Nanobody design against a VapC family ribonuclease

The target is a PIN domain ribonuclease of the VapC toxin family from Burkholderiales, and the sequence used may be a single domain of the protein.

Target sequence: MVADSGPLLALFNSADHWHLRVLGWLQANAQATLLTTWPVLTEVCALLTRRVGNAAALDFLRWGQRGGFTLDAPTPQALPDALAQVLQISERFHDLPFDLADASVAQAAARLGLRHGWALRHVLRDGWLS

The site consists of a loop near the N-terminus, the helices on either side of it, and part of a later helix. The binder is a 116-residue nanobody, numbered sequentially along its chain, and all mutations are made in it.

Starting nanobody: QVQLQESGGGLVQAGGSLRLSCAASGNISSFSDMGWYRQAPGKEREFVAGINDRRTEYADSVKGRFTISRDNAKNTVYLQMNSLKPEDTAVYYCAALRLSYGLLYWGQGTQVTVSS

Predicted starting complex, target first:
């Protein structure tokens, strides 16, 4: 399953409105294997540092190092196609607040045949829309 | 090391109330997050309620009926369950988490049975 920035930010900010709910969902659903992208990591670390402090960003990375998530990383041979697909997705949604992190998640999900990334409302309604 | 001991489970009629307690062997204020989870027969464990030093949160199915609270002097977390329904029948587990290090401690569980 592909994780976007929203749930990951909530997990590592104890004051976030969604923190306890996202954490509760993940602990109750131990089968979940989270895949994310380097643009999401960059965004999550930057926002955690600004909103909480650098220690929270490091905690997020330590959690990932312990297997909290895996990273989608194109091979050098696949990189031009991955970038073209990210650009194509971004051009399609250019009128929306749709950034590189959003596009990278959409590209990874499409390429791997996965569901679109986790939204906080999916966690609230019982996790995934199946 | 942290050990969690649940108590207060039992048999109750629909519409009744129970108060679950979770006593921690260590200082409960040293946990970043604590919560209650439940597992009914043949179902996956689900989140019920959570508490940290900033807020409380509830699953939608229990919101308005259940209240989580913490007594730091007694090193104990409580779950007040009102207006109980047969659907609330499950084993209830207390959990304490140190999110940054992936540490998760579970109690042994306490059975709650709600008869119609």

All structures and binding effects here are predictions drawn from modelled interfaces, and none is measured. The starting nanobody has no reliable modelled placement on the target. Each variant is compared with the parent sequence, meaning the best design up to that point.

Variant 1. R54V+G102M is predicted to strengthen binding. The nanobody now settles into a defined position, with V54 in CDR2 against target A15 and M102 in CDR3 against target L11, F12 and W63. Methionine offers this hydrophobic patch a flexible side chain where glycine has none, and valine suits the small, nonpolar alanine. Either change may drive the gain, and both enter the parent sequence.

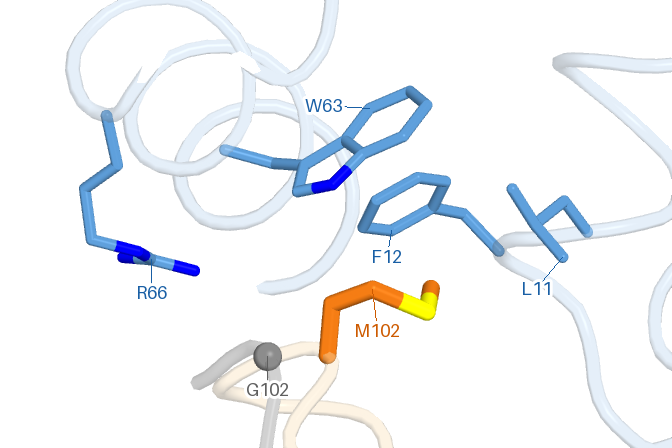
G102M beside target L11, F12, W63 and R66, with the old residue in gray, the new side chain in orange and target residues in blue. Throughout, dashed lines are the polar contacts of just the one model drawn; the text goes by what most predictions agree on, which may be fewer bonds.

Variant 2. E57D leaves predicted binding about the same. Like glutamate, the shorter aspartate in CDR2 lies against target L20 and R21 and forms a salt bridge with R21, which suggests that either acid can reach the arginine. Elsewhere, binder L99 loses contact with target S14. The parent sequence keeps E57.

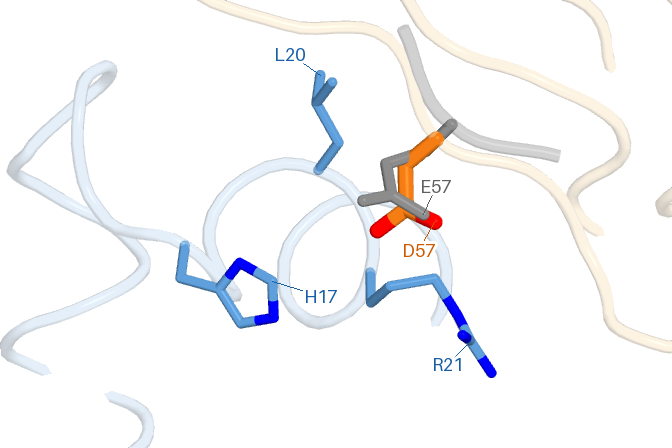
E57D near target H17, L20 and R21.

Variant 3. R55L+T56V+E57L+L99V brings a large predicted loss, leaving no dependable placement. In the parent sequence, R55 hydrogen-bonds to target H17 and the backbone of A15, while E57 pairs with target R21. Leucine side chains can do neither. Valine also shortens the side chain that rests on target F12, S14 and H19 from position 99, whereas T56 only grazes target L20. Losing the polar contacts is a plausible cause, though the mutations cannot be separated.

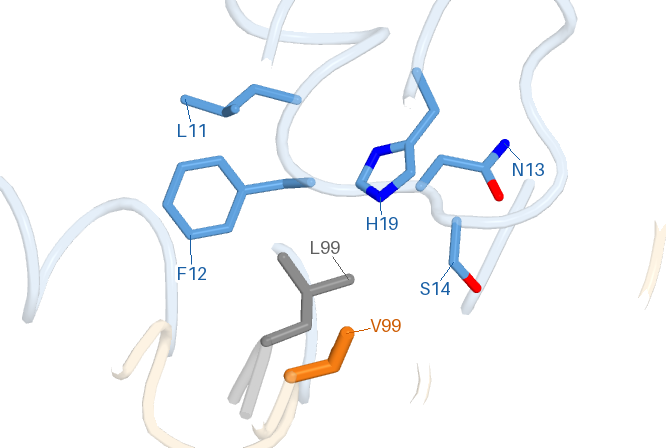
L99V among target L11, F12, N13, S14 and H19, with the variant overlaid on the earlier design's pose.

Variant 4. L97W is predicted to impair binding severely. L97, in CDR3, sits against target L23, and with tryptophan there the complex no longer has a well-defined arrangement. The replacement is still hydrophobic, so the likely problem is that its large, rigid ring does not fit the space leucine occupies.

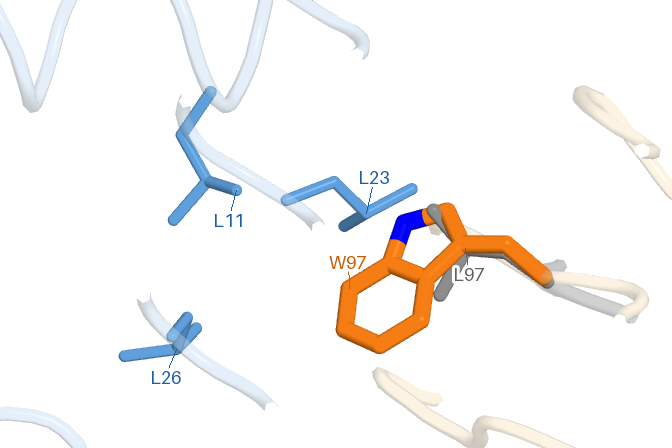
L97W beside target L11, L23 and L26.

Variant 5. L99I is computed to be favorable. Isoleucine touches the same target residues as leucine, F12, S14 and H19, so the contacts alone do not explain the gain. Branching closer to the backbone may fit this surface better or steady CDR3. I99 joins the parent sequence.

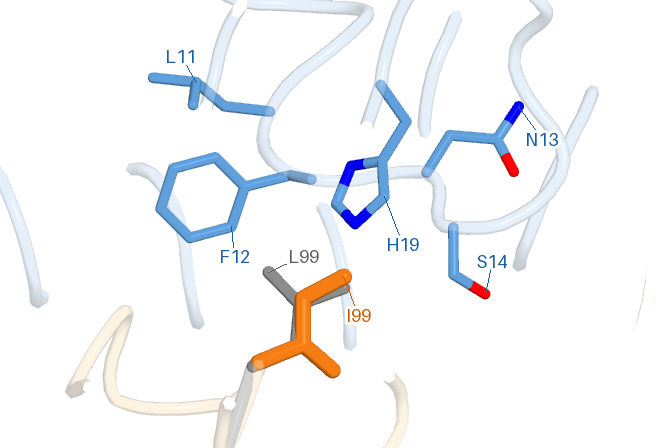
L99I among target L11, F12, N13, S14 and H19.

Variant 6. R55H+E57D+L97I+M102L is predicted to weaken binding sharply, and the modelled placement becomes uncertain. These modest substitutions affect much of the interface: binder R55 at target A15 and H17, E57 at target L20 and R21, L97 at target L23, and M102 at target L11, F12 and W63. E57D was neutral by itself, which points toward the other mutations or their combination.

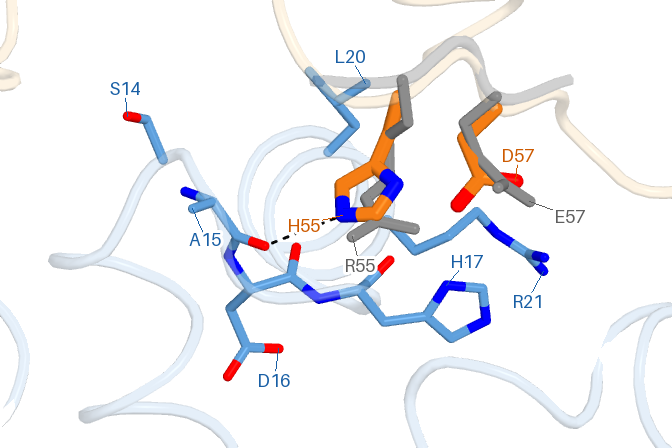
R55H and E57D facing target S14, A15, D16, H17, L20 and R21.

Variant 7. I99R+S100T is computed to be strongly unfavorable. Arginine puts a long, charged side chain where isoleucine meets target F12, S14 and H19, while binder S100 has only marginal contact with target D59 and R66. No credible binding position remains. Disrupted packing at 99 is a reasonable inference, but threonine could also alter the shape of CDR3.

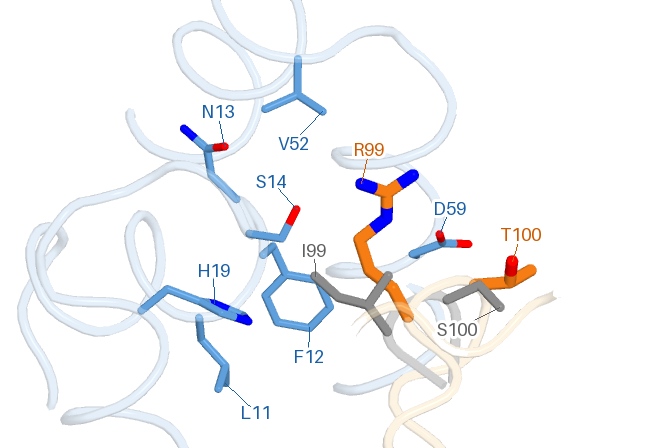
I99R and S100T near target L11, F12, N13, S14, H19, V52 and D59.

Variant 8. E57Q+I99V gives a large predicted loss, with no settled placement. Glutamine keeps the size of glutamate but lacks the charge needed for the salt bridge to target R21. Valine offers one less carbon to the surface formed by target F12, S14 and H19. Variant 3 also combined an uncharged residue at 57 with valine at 99, so neither result shows which matters more.

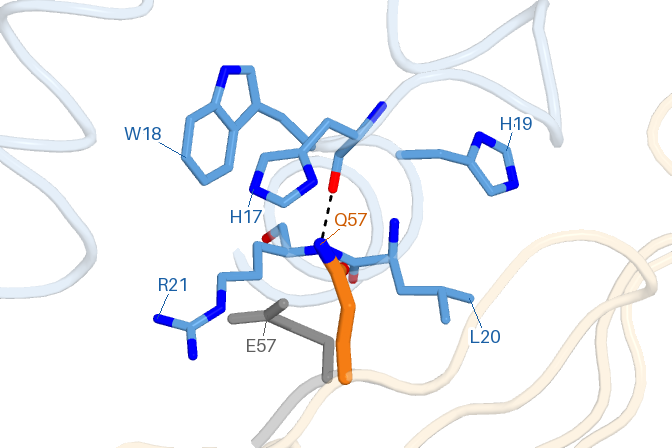
E57Q beside target H17, W18, H19, L20 and R21.

Variant 9. L97D is predicted to impair binding greatly, and the nanobody cannot be positioned with confidence. The mutation replaces the leucine touching target L23 with a short, charged side chain. Aspartate probably gives up that nonpolar contact and is costly to shield from water.

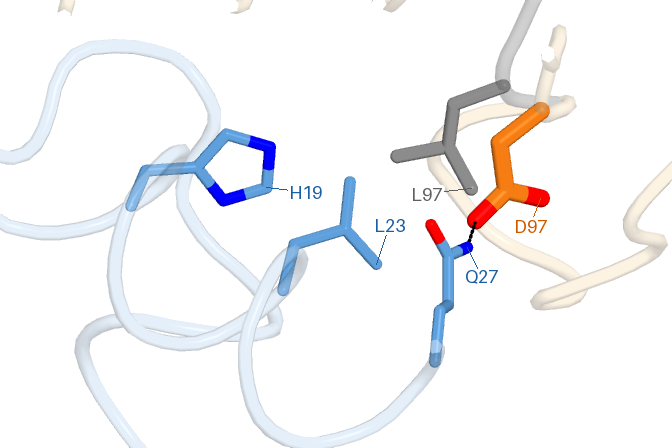
L97D near target H19, L23 and Q27.

Variant 10. L97I is computed to be highly unfavorable. Isoleucine matches leucine in size and is similarly hydrophobic, yet the defined arrangement is lost, including the contact with target L23. Together with the tryptophan and aspartate results, this suggests that position 97 depends on leucine's particular shape. The mutation could also suffice to explain variant 6. The same swap was a predicted gain at 99, so its effect depends on the surroundings.

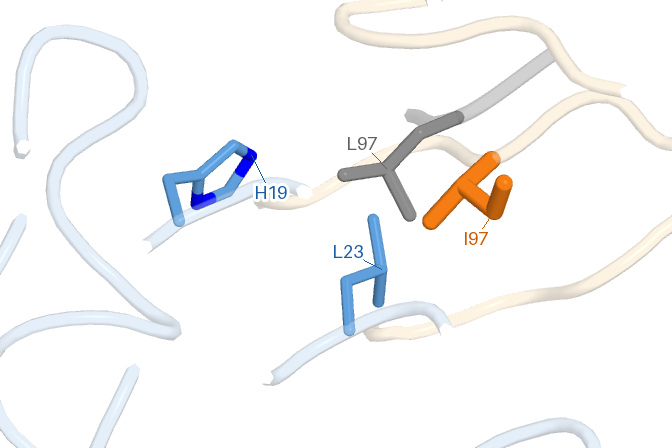
L97I beside target H19 and L23.

Variant 11. I51L+R55Y+T56L+S100T is predicted to weaken binding substantially, leaving the placement unresolved. In the parent sequence, I51 and T56 only brush target L20, and S100 lies at the fringe near target D59 and R66. The clearest contacts at stake are the hydrogen bonds from R55 to target H17 and the A15 backbone. Tyrosine may be unable to reproduce their geometry, although the other mutations could also distort the binder's loops.

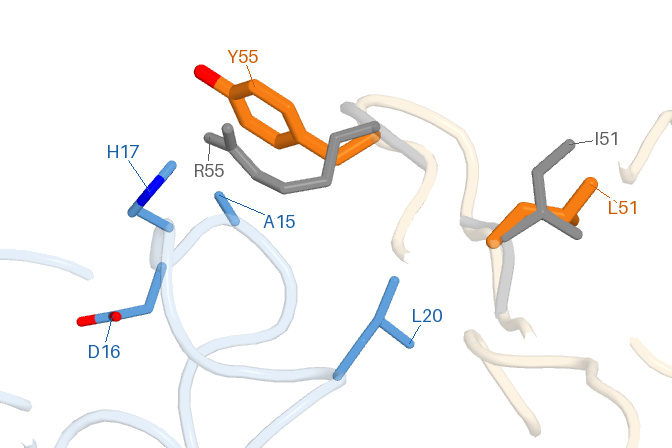
R55Y and I51L near target A15, D16, H17 and L20, with the variant overlaid on the earlier design's pose.

Variant 12. R55H+E57D+Y101T+L104M is predicted to improve binding. H55 keeps a hydrogen bond to the backbone of target A15 and trades the bond to H17 for one to the D16 backbone, while resting against A15 and H17. D57 preserves the salt bridge with target R21. T101 hydrogen-bonds to target R66 through its own backbone, as tyrosine did, so that bond does not need the ring. M104 retains leucine's contact with target Q27 and also reaches L23, and binder I99 gains contact with target N13. The added packing may help, but no single mutation can be credited. R55H and E57D, both present in variant 6, are evidently compatible with a predicted gain. All four mutations enter the parent sequence.

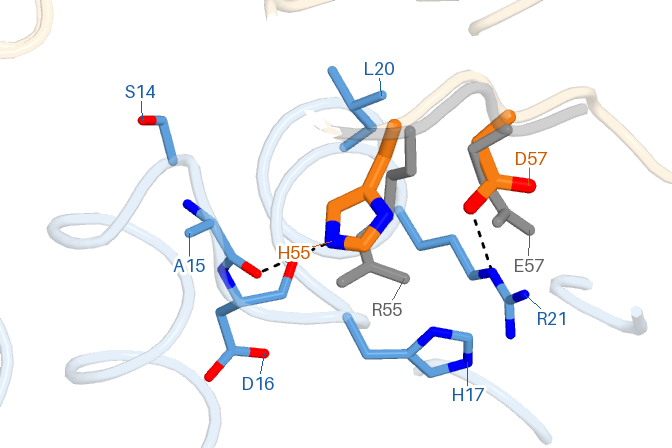
R55H and E57D alongside target S14, A15, D16, H17, L20 and R21.

Variant 13. G50K+I51V+L97N+I99A produces a large predicted loss, and no reliable arrangement is found. Asparagine puts a polar group in place of the leucine against target L23, and alanine removes most of the side chain covering target F12, N13 and S14. G50 and I51 make only slight contact with target L20, though lysine adds considerable bulk there. The earlier results at 97 make L97N a likely contributor.

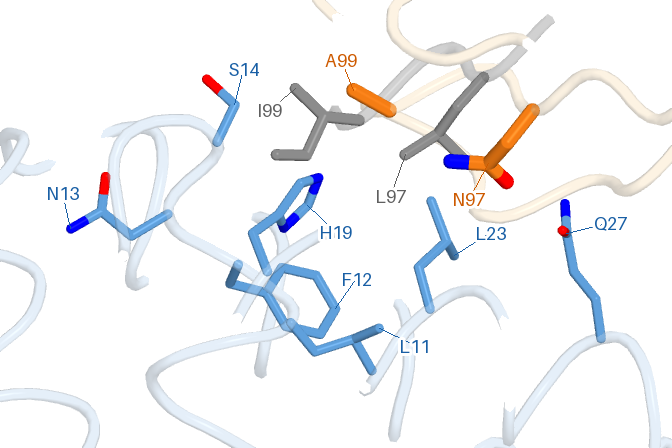
I99A and L97N near target L11, F12, N13, S14, H19, L23 and Q27.

Variant 14. S32R+D57N+S100I+T101V is predicted to impair binding heavily, with the nanobody's position again uncertain. Asparagine removes the charge that pairs with target R21, a feature shared with variants 3 and 8. Larger residues replace S32 in CDR1 and S100, which skim target S14 and D59 respectively. Valine at 101 could in principle keep the backbone hydrogen bond to target R66. The lost salt bridge and crowding are both possible causes.

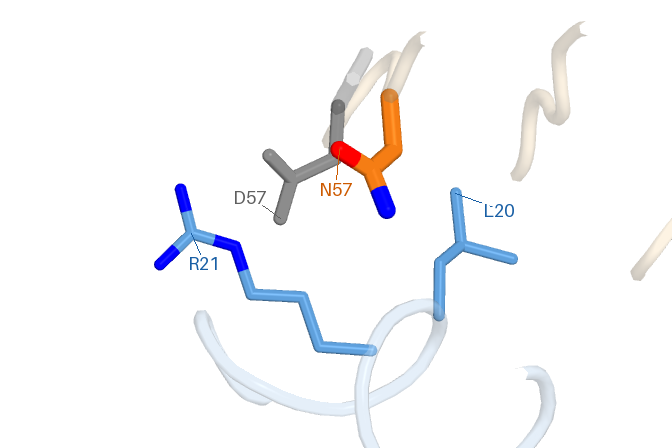
D57N beside target L20 and R21.

Variant 15. G50E+H55Y+I99P+S100T is computed to be very unfavorable and yields no trustworthy placement. Tyrosine replaces the histidine that bonds to the backbone of target A15 and D16. Proline constrains CDR3 where isoleucine contacts target F12, N13 and S14. Glutamate introduces a charge near target L20, and threonine adds a branch near target D59. Any of these might contribute.

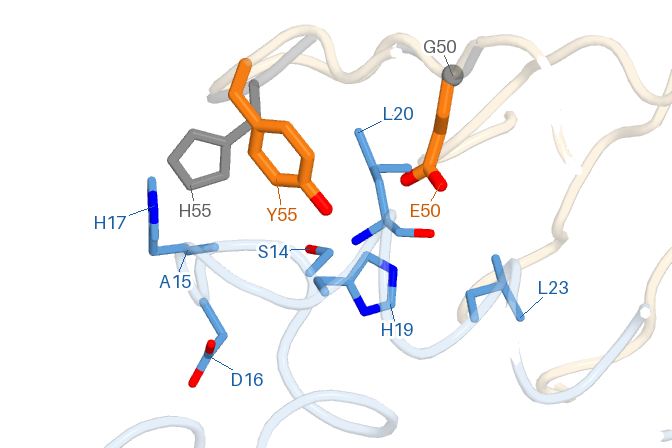
H55Y and G50E near target S14, A15, D16, H17, H19, L20 and L23, with the variant overlaid on the earlier design's pose.

The best design is variant 12, which carries R54V+R55H+E57D+L99I+Y101T+G102M+L104M relative to the start. It is predicted to bind far better than the starting nanobody, although confidence in its interface is only moderate.

Final nanobody: QVQLQESGGGLVQAGGSLRLSCAASGNISSFSDMGWYRQAPGKEREFVAGINDVHTDYADSVKGRFTISRDNAKNTVYLQMNSLKPEDTAVYYCAALRISTMLMYWGQGTQVTVSS

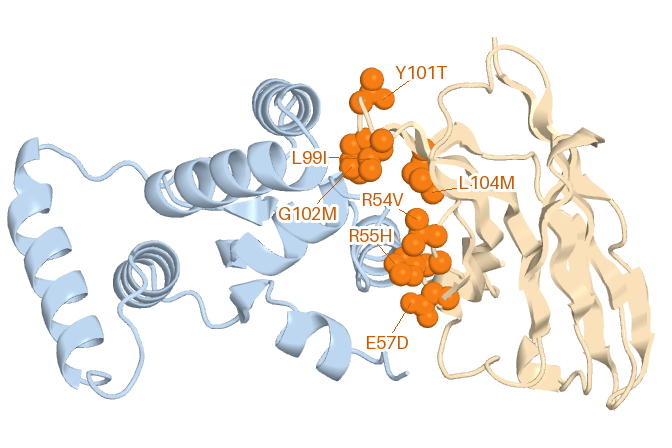
The final complex, with the target in pale blue, the binder in pale orange and side chains that differ from the start as orange spheres.

The predictions favor a binder with closely fitted nonpolar side chains in CDR3. These are leucine at 97 against target L23, isoleucine at 99 against target F12, N13 and S14, methionine at 102 on target L11, F12 and W63, and methionine at 104 across target L23 and Q27. Only the preferences at 97 and 99 rest on single mutations. The backbone at 101 supplies a hydrogen bond to target R66.

In CDR2, the favored designs have valine at 54 against target A15, histidine or arginine at 55 to hydrogen-bond with the target loop, and either acid at 57 to pair with target R21. Several binder residues that were never varied complete the interface. D33 hydrogen-bonds to target H19 and touches L20, and N52 bonds to the backbone of target S14. In the framework, Y37 and F47 rest on target G24, with Y37 also reaching Q27.

The predictions argue most clearly against replacing L97, even with isoleucine. They also discourage removing the charge at 57, using leucine or tyrosine at 55, placing smaller or charged residues or proline at 99, and enlarging G50 or S100, though these changes were only tried alongside others.